# Fitting a helical minibinder to a β-sheet of S-adenosylmethionine decarboxylase

An exposed β-sheet that mixes aromatic rings, small aliphatic groups and histidines poses an awkward chemical problem. A binder must cover the greasy patches closely while leaving polar groups with either water or a hydrogen-bonding partner. Here the sheet belongs to the S-adenosylmethionine decarboxylase proenzyme of an Armatimonadota bacterium, and a 90-residue minibinder meets it with helices 2 and 4.

Target sequence: MPTQSTTPINGKGVGRQLIMECWECNDKIYSREAIEEALREAVRRANATLLATYVHEFEPYGVSAVAVNAESHIFIHTWPEMGYIAFDAFTCGDHAIPEEAARVIKEVFQPRRVKTYELLRGHWP

Starting binder: GRIEPALRLALSRLQEFVANREPDPDEERAFELIQLFSELLILAAQYRAQDGELGDSAESVIEFLEANQPNFSPENREAAEQIIAILREQ

This is the structural model for those sequences.
Amino acid sequence: MPTQSTTPINGKGVGRQLIMECWECNDKIYSREAIEEALREAVRRANATLLATYVHEFEPYGVSAVAVNAESHIFIHTWPEMGYIAFDAFTCGDHAIPEEAARVIKEVFQPRRVKTYELLRGHWP
Amino acid sequence: GRIEPALRLALSRLQEFVANREPDPDEERAFELIQLFSELLILAAQYRAQDGELGDSAESVIEFLEANQPNFSPENREAAEQIIAILREQ
């Protein structure tokens, strides 16, 4: 019998959450199509396999979108009138590379100001 | 971690939302529902990754979503169908 889980080992946790705040984005943030294309490319670049997407357009502007994979997920929320994107990528420490997903968002929407945080999940303080 | 309790809680929130449905949903209520469906999609994917048999909470989610399809917007029906498909995949 295994005597321990392979998941949280000495502060490694069960996954990584990369949170990115993007301000002063270009006008592609008004386009649902651009957001969906960026999301799918983000999944591909992060080395993840897409299981499902869910996209909702708000009136008059704004999109909330999620890409769900077996071991990861990516959220994108846009406030085009503010030039703002909220991005969140969670991965379970497999082959997924959330930094590459974040890079796609920056490449497509070209924010002039970016703030990035990383949280390790499953850690007990 | 147990996915079953999380599925049960998410289902409870969705049941409450549907039972307390306002006649004219506004943007705030639409956003809340999107968050509930997104949470269910994520939990379904995590459930499938466990490599186990379909449990009672997952079956309850499927039954509720199937019974309430007429009450959802087209985009939420699509989300519900994806949740069901993921949960049933072995």
């Amino acid at each position: 019998m295994p005597t321990q889980s392979t998941t949280p080992i000495n502060g490694k946790g069960v996954g990584r959450q990369l949170i990115m705040e993007c301000w002063e984005c270009n006008d592609k943030i008004y386009s649902r199509e651009a957001i969906e294309e960026a999301l799918r490319e983000a999944v591909r670049r992060a080395n993840a396999t897409l299981l499902a997407t869910y996209v909702h357009e708000f009136e008059p502007y704004g999109v909330s979108a999620v890409a769900v994979n077996a071991e990861s997920h990516i959220f994108i929320h846009t406030w085009p009138e503010m030039g703002y994107i909220a991005f969140d990528a969670f991965t379970c420490g497999d082959h997924a590379i959330p930094e590459e997903a974040a890079r796609v968002i920056k490449e497509v929407f070209q924010p002039r100001r970016v703030k990035t945080y990383e949280l390790l999940r499953g850690h007990w303080p | 971690g147990r996915i079953e309790p999380a599925l049960r809680l998410a289902l409870s929130r969705l049941q409450e939302f549907v039972a307390n449905r306002e006649p004219d949903p506004d943007e705030e209520r639409a956003f809340e529902l999107i968050q509930l469906f997104s949470e269910l999609l994520i939990l379904a994917a995590q459930y499938r990754a466990q490599d186990g048999e379909l449990g009672d909470s997952a079956e309850s989610v499927i039954e509720f979503l199937e019974a309430n399809q007429p009450n959802f917007s087209p985009e939420n029906r699509e989300a519900a169908e994806q949740i069901i498909a993921i949960l049933r995949e072995q």

All structures are computed, and every effect on binding comes from a calculated interface score rather than an experiment. Each candidate makes substitutions in the best design so far and is compared with it.

## The rim around target Phe58 and His56

The first candidate is Phe31→Tyr + Glu75→Tyr + Gln82→Glu. Binder Phe31 rests on target Phe58, Glu75 lies against target Tyr54 and hydrogen-bonds to His56, and Gln82 meets target Ala52 and the Thr53 backbone. Predicted binding is weaker, and no reliable pose emerges. Disrupted hydrogen bonds from helix 4 may contribute.

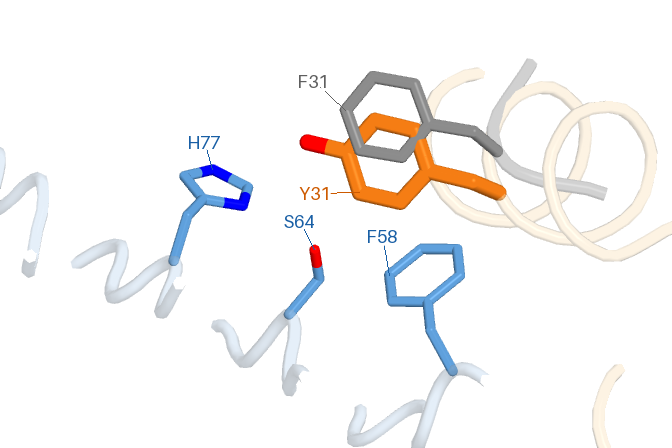
Phe31→Tyr is overlaid on the earlier pose near target Phe58 and His77, with the old side chain gray, the new one orange and target residues blue. In every panel, a dashed line is a polar contact in that particular model; the description keeps to bonds found in a majority of the models.

Glu27→Tyr + Phe31→Arg + Arg48→Tyr replaces both binder residues covering target Phe58, plus an arginine with no lasting contact. This candidate is inferior by the score. Its placement is uncertain, so the cause cannot be traced to one substitution.

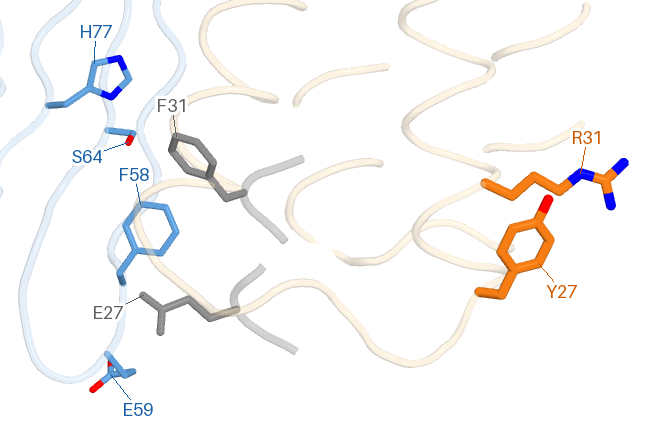
Glu27→Tyr and Phe31→Arg are overlaid near target Phe58, Glu59 and His77.

Next, Glu27→Asp + Phe31→Leu + Glu75→Tyr alters the same pair and the binder's partner for target His56. The modelled interaction gets weaker, with no dependable pose. Losing the carboxylate at binder position 75 is one possible cause.

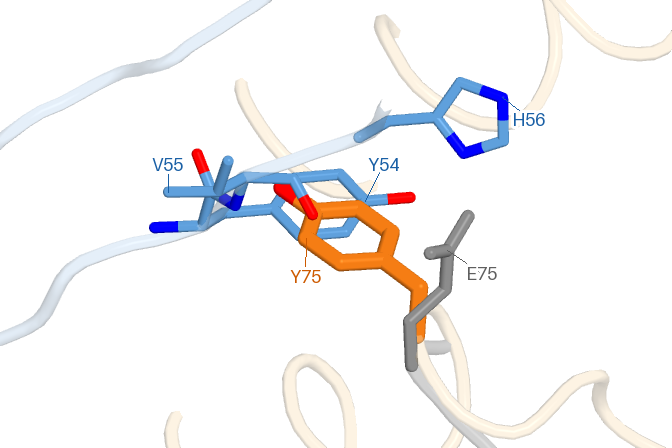
Glu75→Tyr is superimposed beside target Tyr54, Val55 and His56.

## The sheet face around target Tyr54 and Phe75

Ile34→Val + Ser38→Arg + Ile42→Val runs along helix 2. Binder Ile34 touches target Tyr54, His56 and Phe58, while binder Ser38 and Ile42 share target Phe75, with the isoleucine also reaching His73. Predicted binding is weaker, and the complex is poorly defined. The valines probably supply less packing surface, and arginine may crowd the sheet.

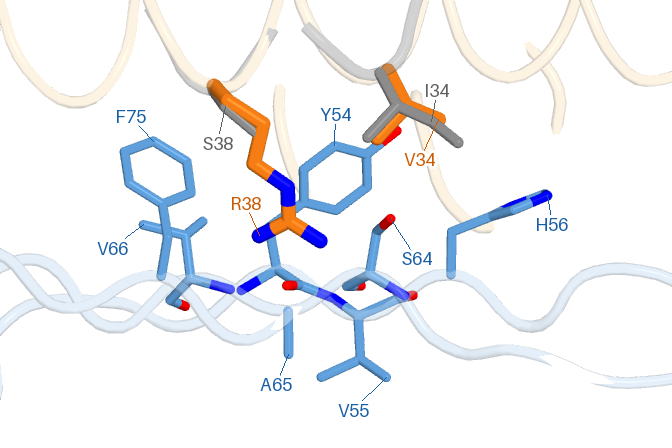
Ser38→Arg and Ile34→Val are overlaid against target Tyr54, Val66 and Phe75.

In Phe37→Val + Leu41→Tyr + Ile42→Leu, the original phenylalanine and leucine lean on target Tyr54, and the isoleucine on target His73 and Phe75. The result is inferior by the score and has no trustworthy pose. Redistributing bulk along the helix may spoil its fit.

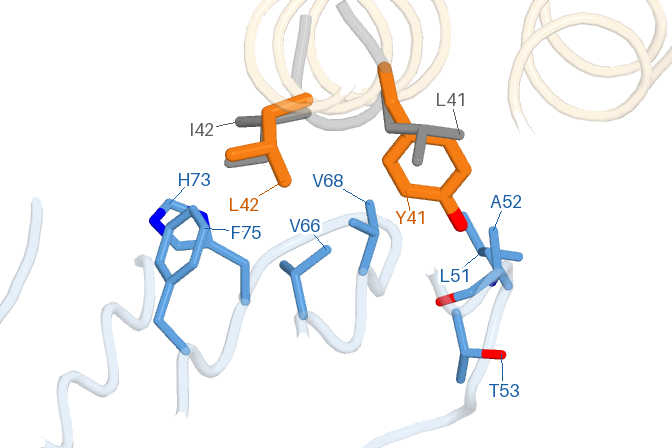
Ile42→Leu and Leu41→Tyr are superimposed near target Ala52, Val68 and Phe75.

Glu27→Lys + Glu75→Arg + Ala79→Pro reverses charges beside target Phe58 and His56 and replaces an alanine touching target Tyr54. The modelled interaction weakens, leaving the binder's position unresolved. Proline could distort helix 4, though either charge reversal may also matter.

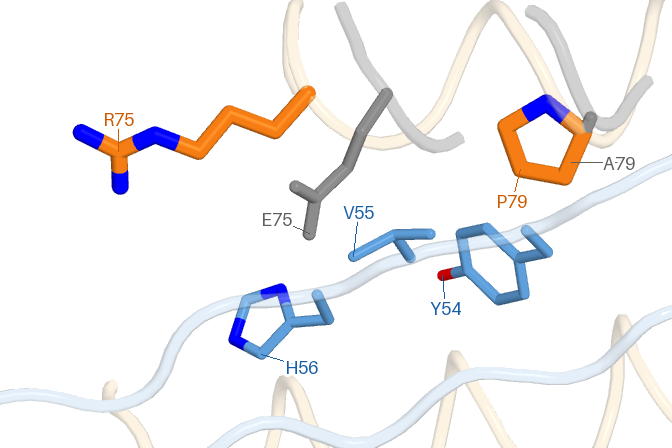
Glu75→Arg and Ala79→Pro are overlaid along target Tyr54, Val55 and His56.

Phe37→Val + Ser38→Asn changes neighbours that contact target Tyr54 and Phe75, respectively. Predicted binding is weaker, without a settled pose, so the starting design stays in place. Valine favors helices less, and asparagine may need more room than serine.

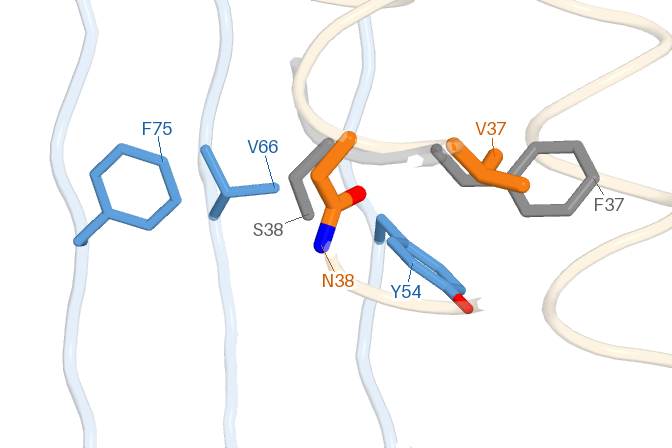
Ser38→Asn and Phe37→Val are superimposed by target Tyr54, Val66 and Phe75.

Ile34→Phe + Ala49→Val enlarges the isoleucine lying on target Tyr54, His56 and Phe58, and an alanine that grazes target Ala70. Predicted binding is far stronger, and this becomes the best design so far. Binder Phe34 spreads across target Tyr54, Ser64, Ala65, Val66 and Phe75. Binder Val49 settles against target Ala70, and binder Ile42 gains target Val68. The ring plausibly fills space over the sheet's small residues that isoleucine leaves open, although its effect is not separated from the valine's.

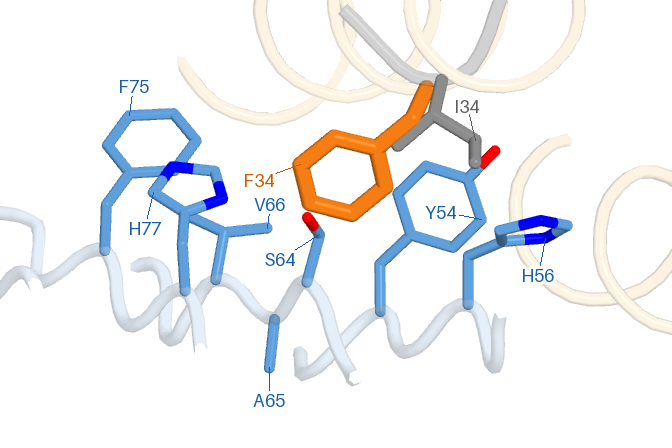
Ile34→Phe is shown among target Tyr54, Ser64, Ala65, Val66 and Phe75.

On that background, Phe37→Asp + Ser38→Thr revisits the contacts with target Tyr54 and Phe75. The candidate is far inferior by the score and cannot be placed reliably. Burying aspartate is probably costly, and branched threonine may fit poorly.

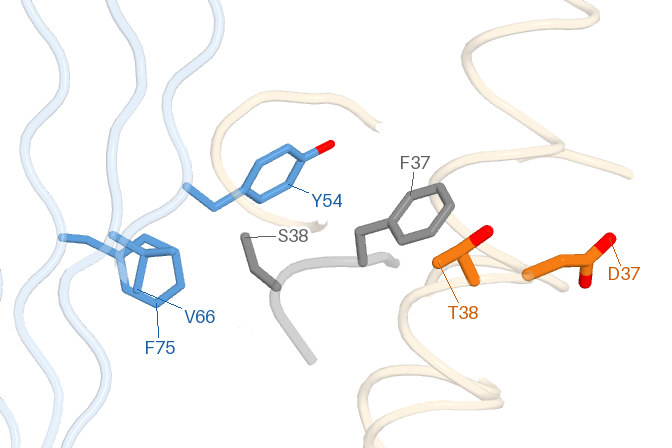
Phe37→Asp and Ser38→Thr are overlaid near target Tyr54, Val66 and Phe75.

## The flanks and their links to the centre

Gln46→Leu + Ile86→Leu involves peripheral residues: the glutamine brushes target Ala70, and the isoleucine skims target Leu51 and Ala52. The modelled interaction gets much weaker. Binder Leu46 has no persistent partner, while Leu86 keeps the same faint contacts. These small differences do not explain so large a loss.

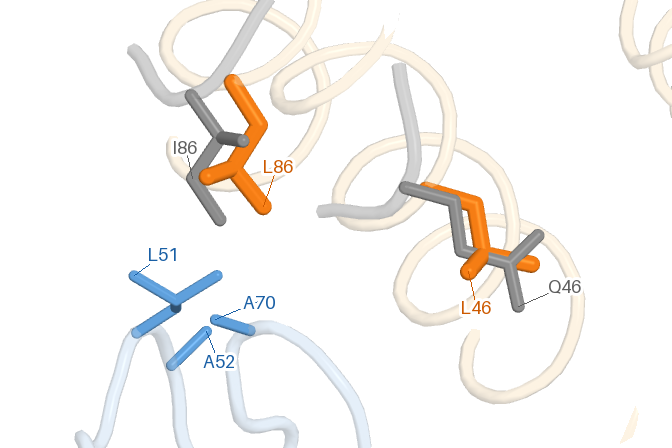
Ile86→Leu and Gln46→Leu appear with target Leu51, Ala52 and Ala70.

Glu27→Leu + Phe31→Ala + Phe34→Leu replaces the glutamate on target Phe58, the ring now touching target Phe58 and His77, and the central ring. Predicted binding is much weaker, with no credible pose. Leucine at binder position 34 probably cannot cover the sheet as phenylalanine does, but the other substitutions may share responsibility.

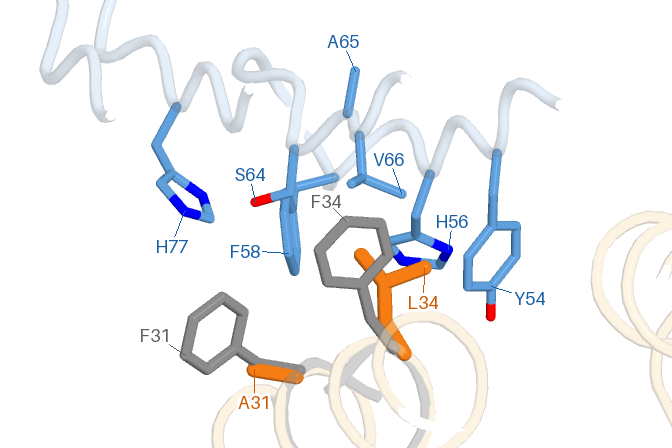
Phe34→Leu and Phe31→Ala are superimposed near target Tyr54, Phe58 and His77.

Phe31→Arg + Phe37→Leu + Glu78→Asp exchanges the ring on target Phe58 and His77, a ring on target Tyr54, and a glutamate without a regular partner. This candidate is superior by the score, and all three substitutions carry forward. Binder Arg31 lies against target Phe58 and Trp79, Leu37 retains target Tyr54, and Asp78 still lacks a stable contact. Arginine's long chain and flat guanidinium group may suit the aromatic rim. It also appears in an earlier, inferior candidate, so any benefit may depend on its neighbours.

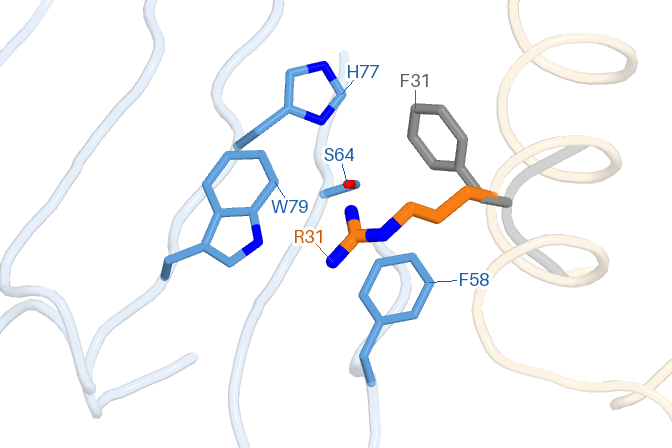
Phe31→Arg is shown beside target Phe58, His77 and Trp79.

In Ser38→Ala + Ala45→Val + Glu75→Asp, the serine touches target Phe75, and the alanine only grazes target Leu51 and Val68 through Ala70. The glutamate now forms a salt bridge with target Arg32 and hydrogen-bonds to His56 and the Glu57 backbone, but sits near that residue's negative charge. The modelled interaction gets stronger, and the set is kept.

Binder Ala38 contacts target Tyr54 and Phe75, and Val45 nestles against target Leu51 and Val68. Binder Asp75 keeps the salt bridge and rests on target Val55 and His56. New hydrogen bonds join binder Ser73 to target His56 and binder Arg31 to the target Thr78 backbone, although binder Glu27 now approaches the like-charged target Glu81. Closer nonpolar packing and less repulsion from target Glu57 could both contribute.

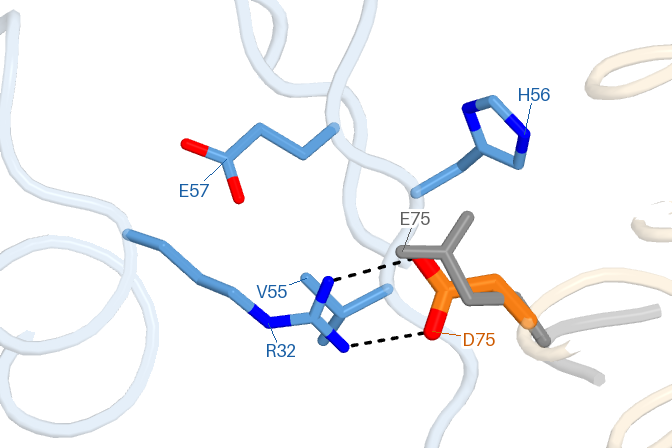
Glu75→Asp appears with target Arg32, Val55, His56 and Glu57.

Ile42→Thr + Val45→Trp + Asp75→Met changes the isoleucine on target Val68, His73 and Phe75, the valine on target Leu51 and Val68, and the partner of target Arg32. Predicted binding is far weaker, and the pose is uncertain. Methionine cannot form the salt bridge, threonine adds polarity to a greasy patch, and tryptophan may be too large.

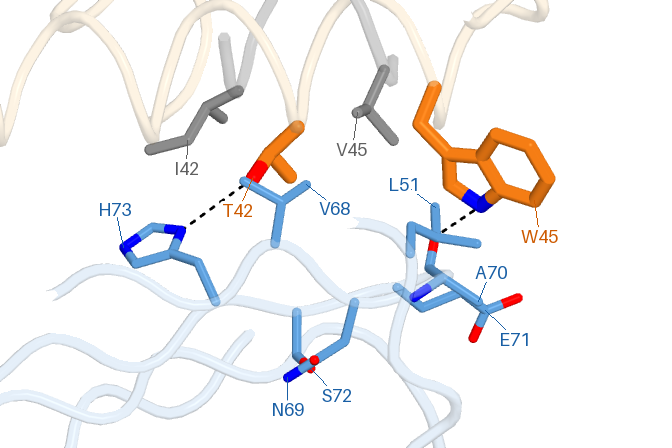
Val45→Trp and Ile42→Thr are shown near target Leu51, Val68 and His73.

## The strand from target Ala52 to His56

Ser73→Thr + Asn76→Leu + Gln82→Thr replaces side chains that hydrogen-bond to target His56, Tyr54 and the Thr53 backbone, respectively. By the score, the result is far inferior. Binder Thr73 only brushes target His56, Leu76 leans on that histidine, and Thr82 scarcely reaches target Ala52. Binder Ala38 also loses target Tyr54. The hydrogen bonds disappear, suggesting that together they help seat the binder.

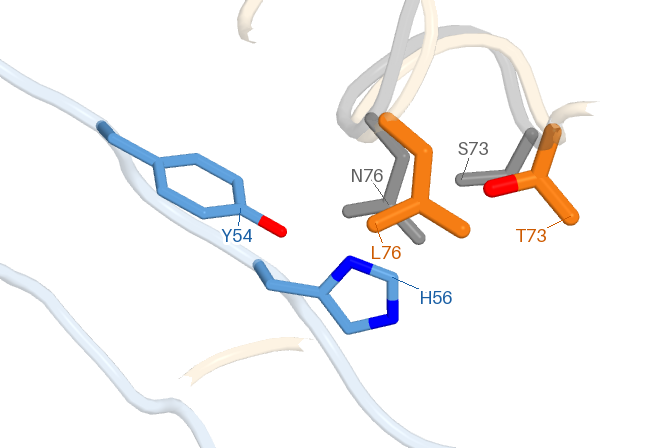
Asn76→Leu and Ser73→Thr appear beside target Tyr54 and His56.

Glu27→Leu + Phe34→Arg + Leu41→Tyr alters the glutamate near target Glu81, the central ring spanning target Tyr54, Val66 and His77, and the leucine now on target Ala52 and Val68. The modelled interaction becomes much weaker, with no convincing pose. Burying arginine or crowding in tyrosine probably outweighs any relief of repulsion.

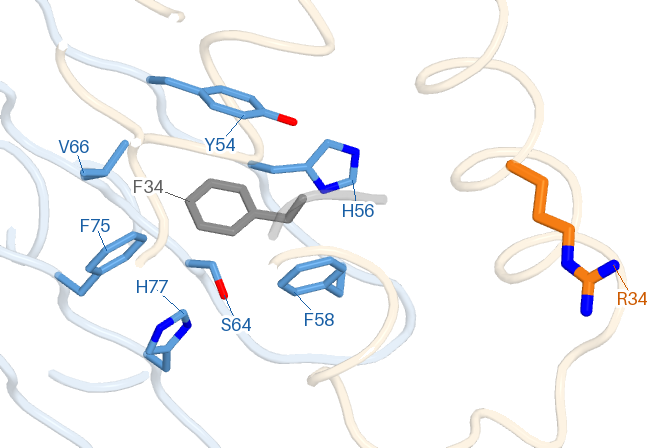
Phe34→Arg is overlaid among target Tyr54, His56, Val66 and Phe75.

## The whole interface

The best design overall carries Phe31→Arg + Ile34→Phe + Phe37→Leu + Ser38→Ala + Ala45→Val + Ala49→Val + Glu75→Asp + Glu78→Asp. Its predicted binding is far stronger than the starting binder's, and its interface is modelled with confidence.

Final binder: GRIEPALRLALSRLQEFVANREPDPDEERARELFQLLAELLILAVQYRVQDGELGDSAESVIEFLEANQPNFSPDNRDAAEQIIAILREQ

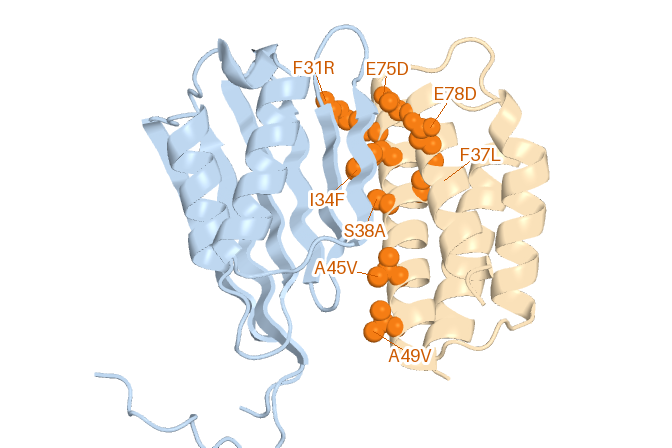
The final complex shows the target in pale blue and the binder in pale orange, with side chains that differ from the start as orange spheres.

The predictions favor a nonpolar stripe on binder helix 2, centred on Phe34 over the sheet between target Tyr54 and Phe75. Around it they favor a small residue at binder position 38 and moderate aliphatic side chains at 37, 41, 42 and 45. Binder Arg31 suits the rim at target Phe58 and Trp79. Along the other edge, they favor a short acid at binder position 75 facing target Arg32, with hydrogen bonds from binder Ser73, Asn76 and Gln82.

Candidates fare worse when they shrink or charge binder position 34, put valine or aspartate at 37, enlarge 38, or place bulky aromatics at 41 or 45. The same holds for removing the acid at 75, stripping the edge hydrogen bonds or putting proline in helix 4. Because every candidate combines substitutions, these preferences for individual positions remain inferences.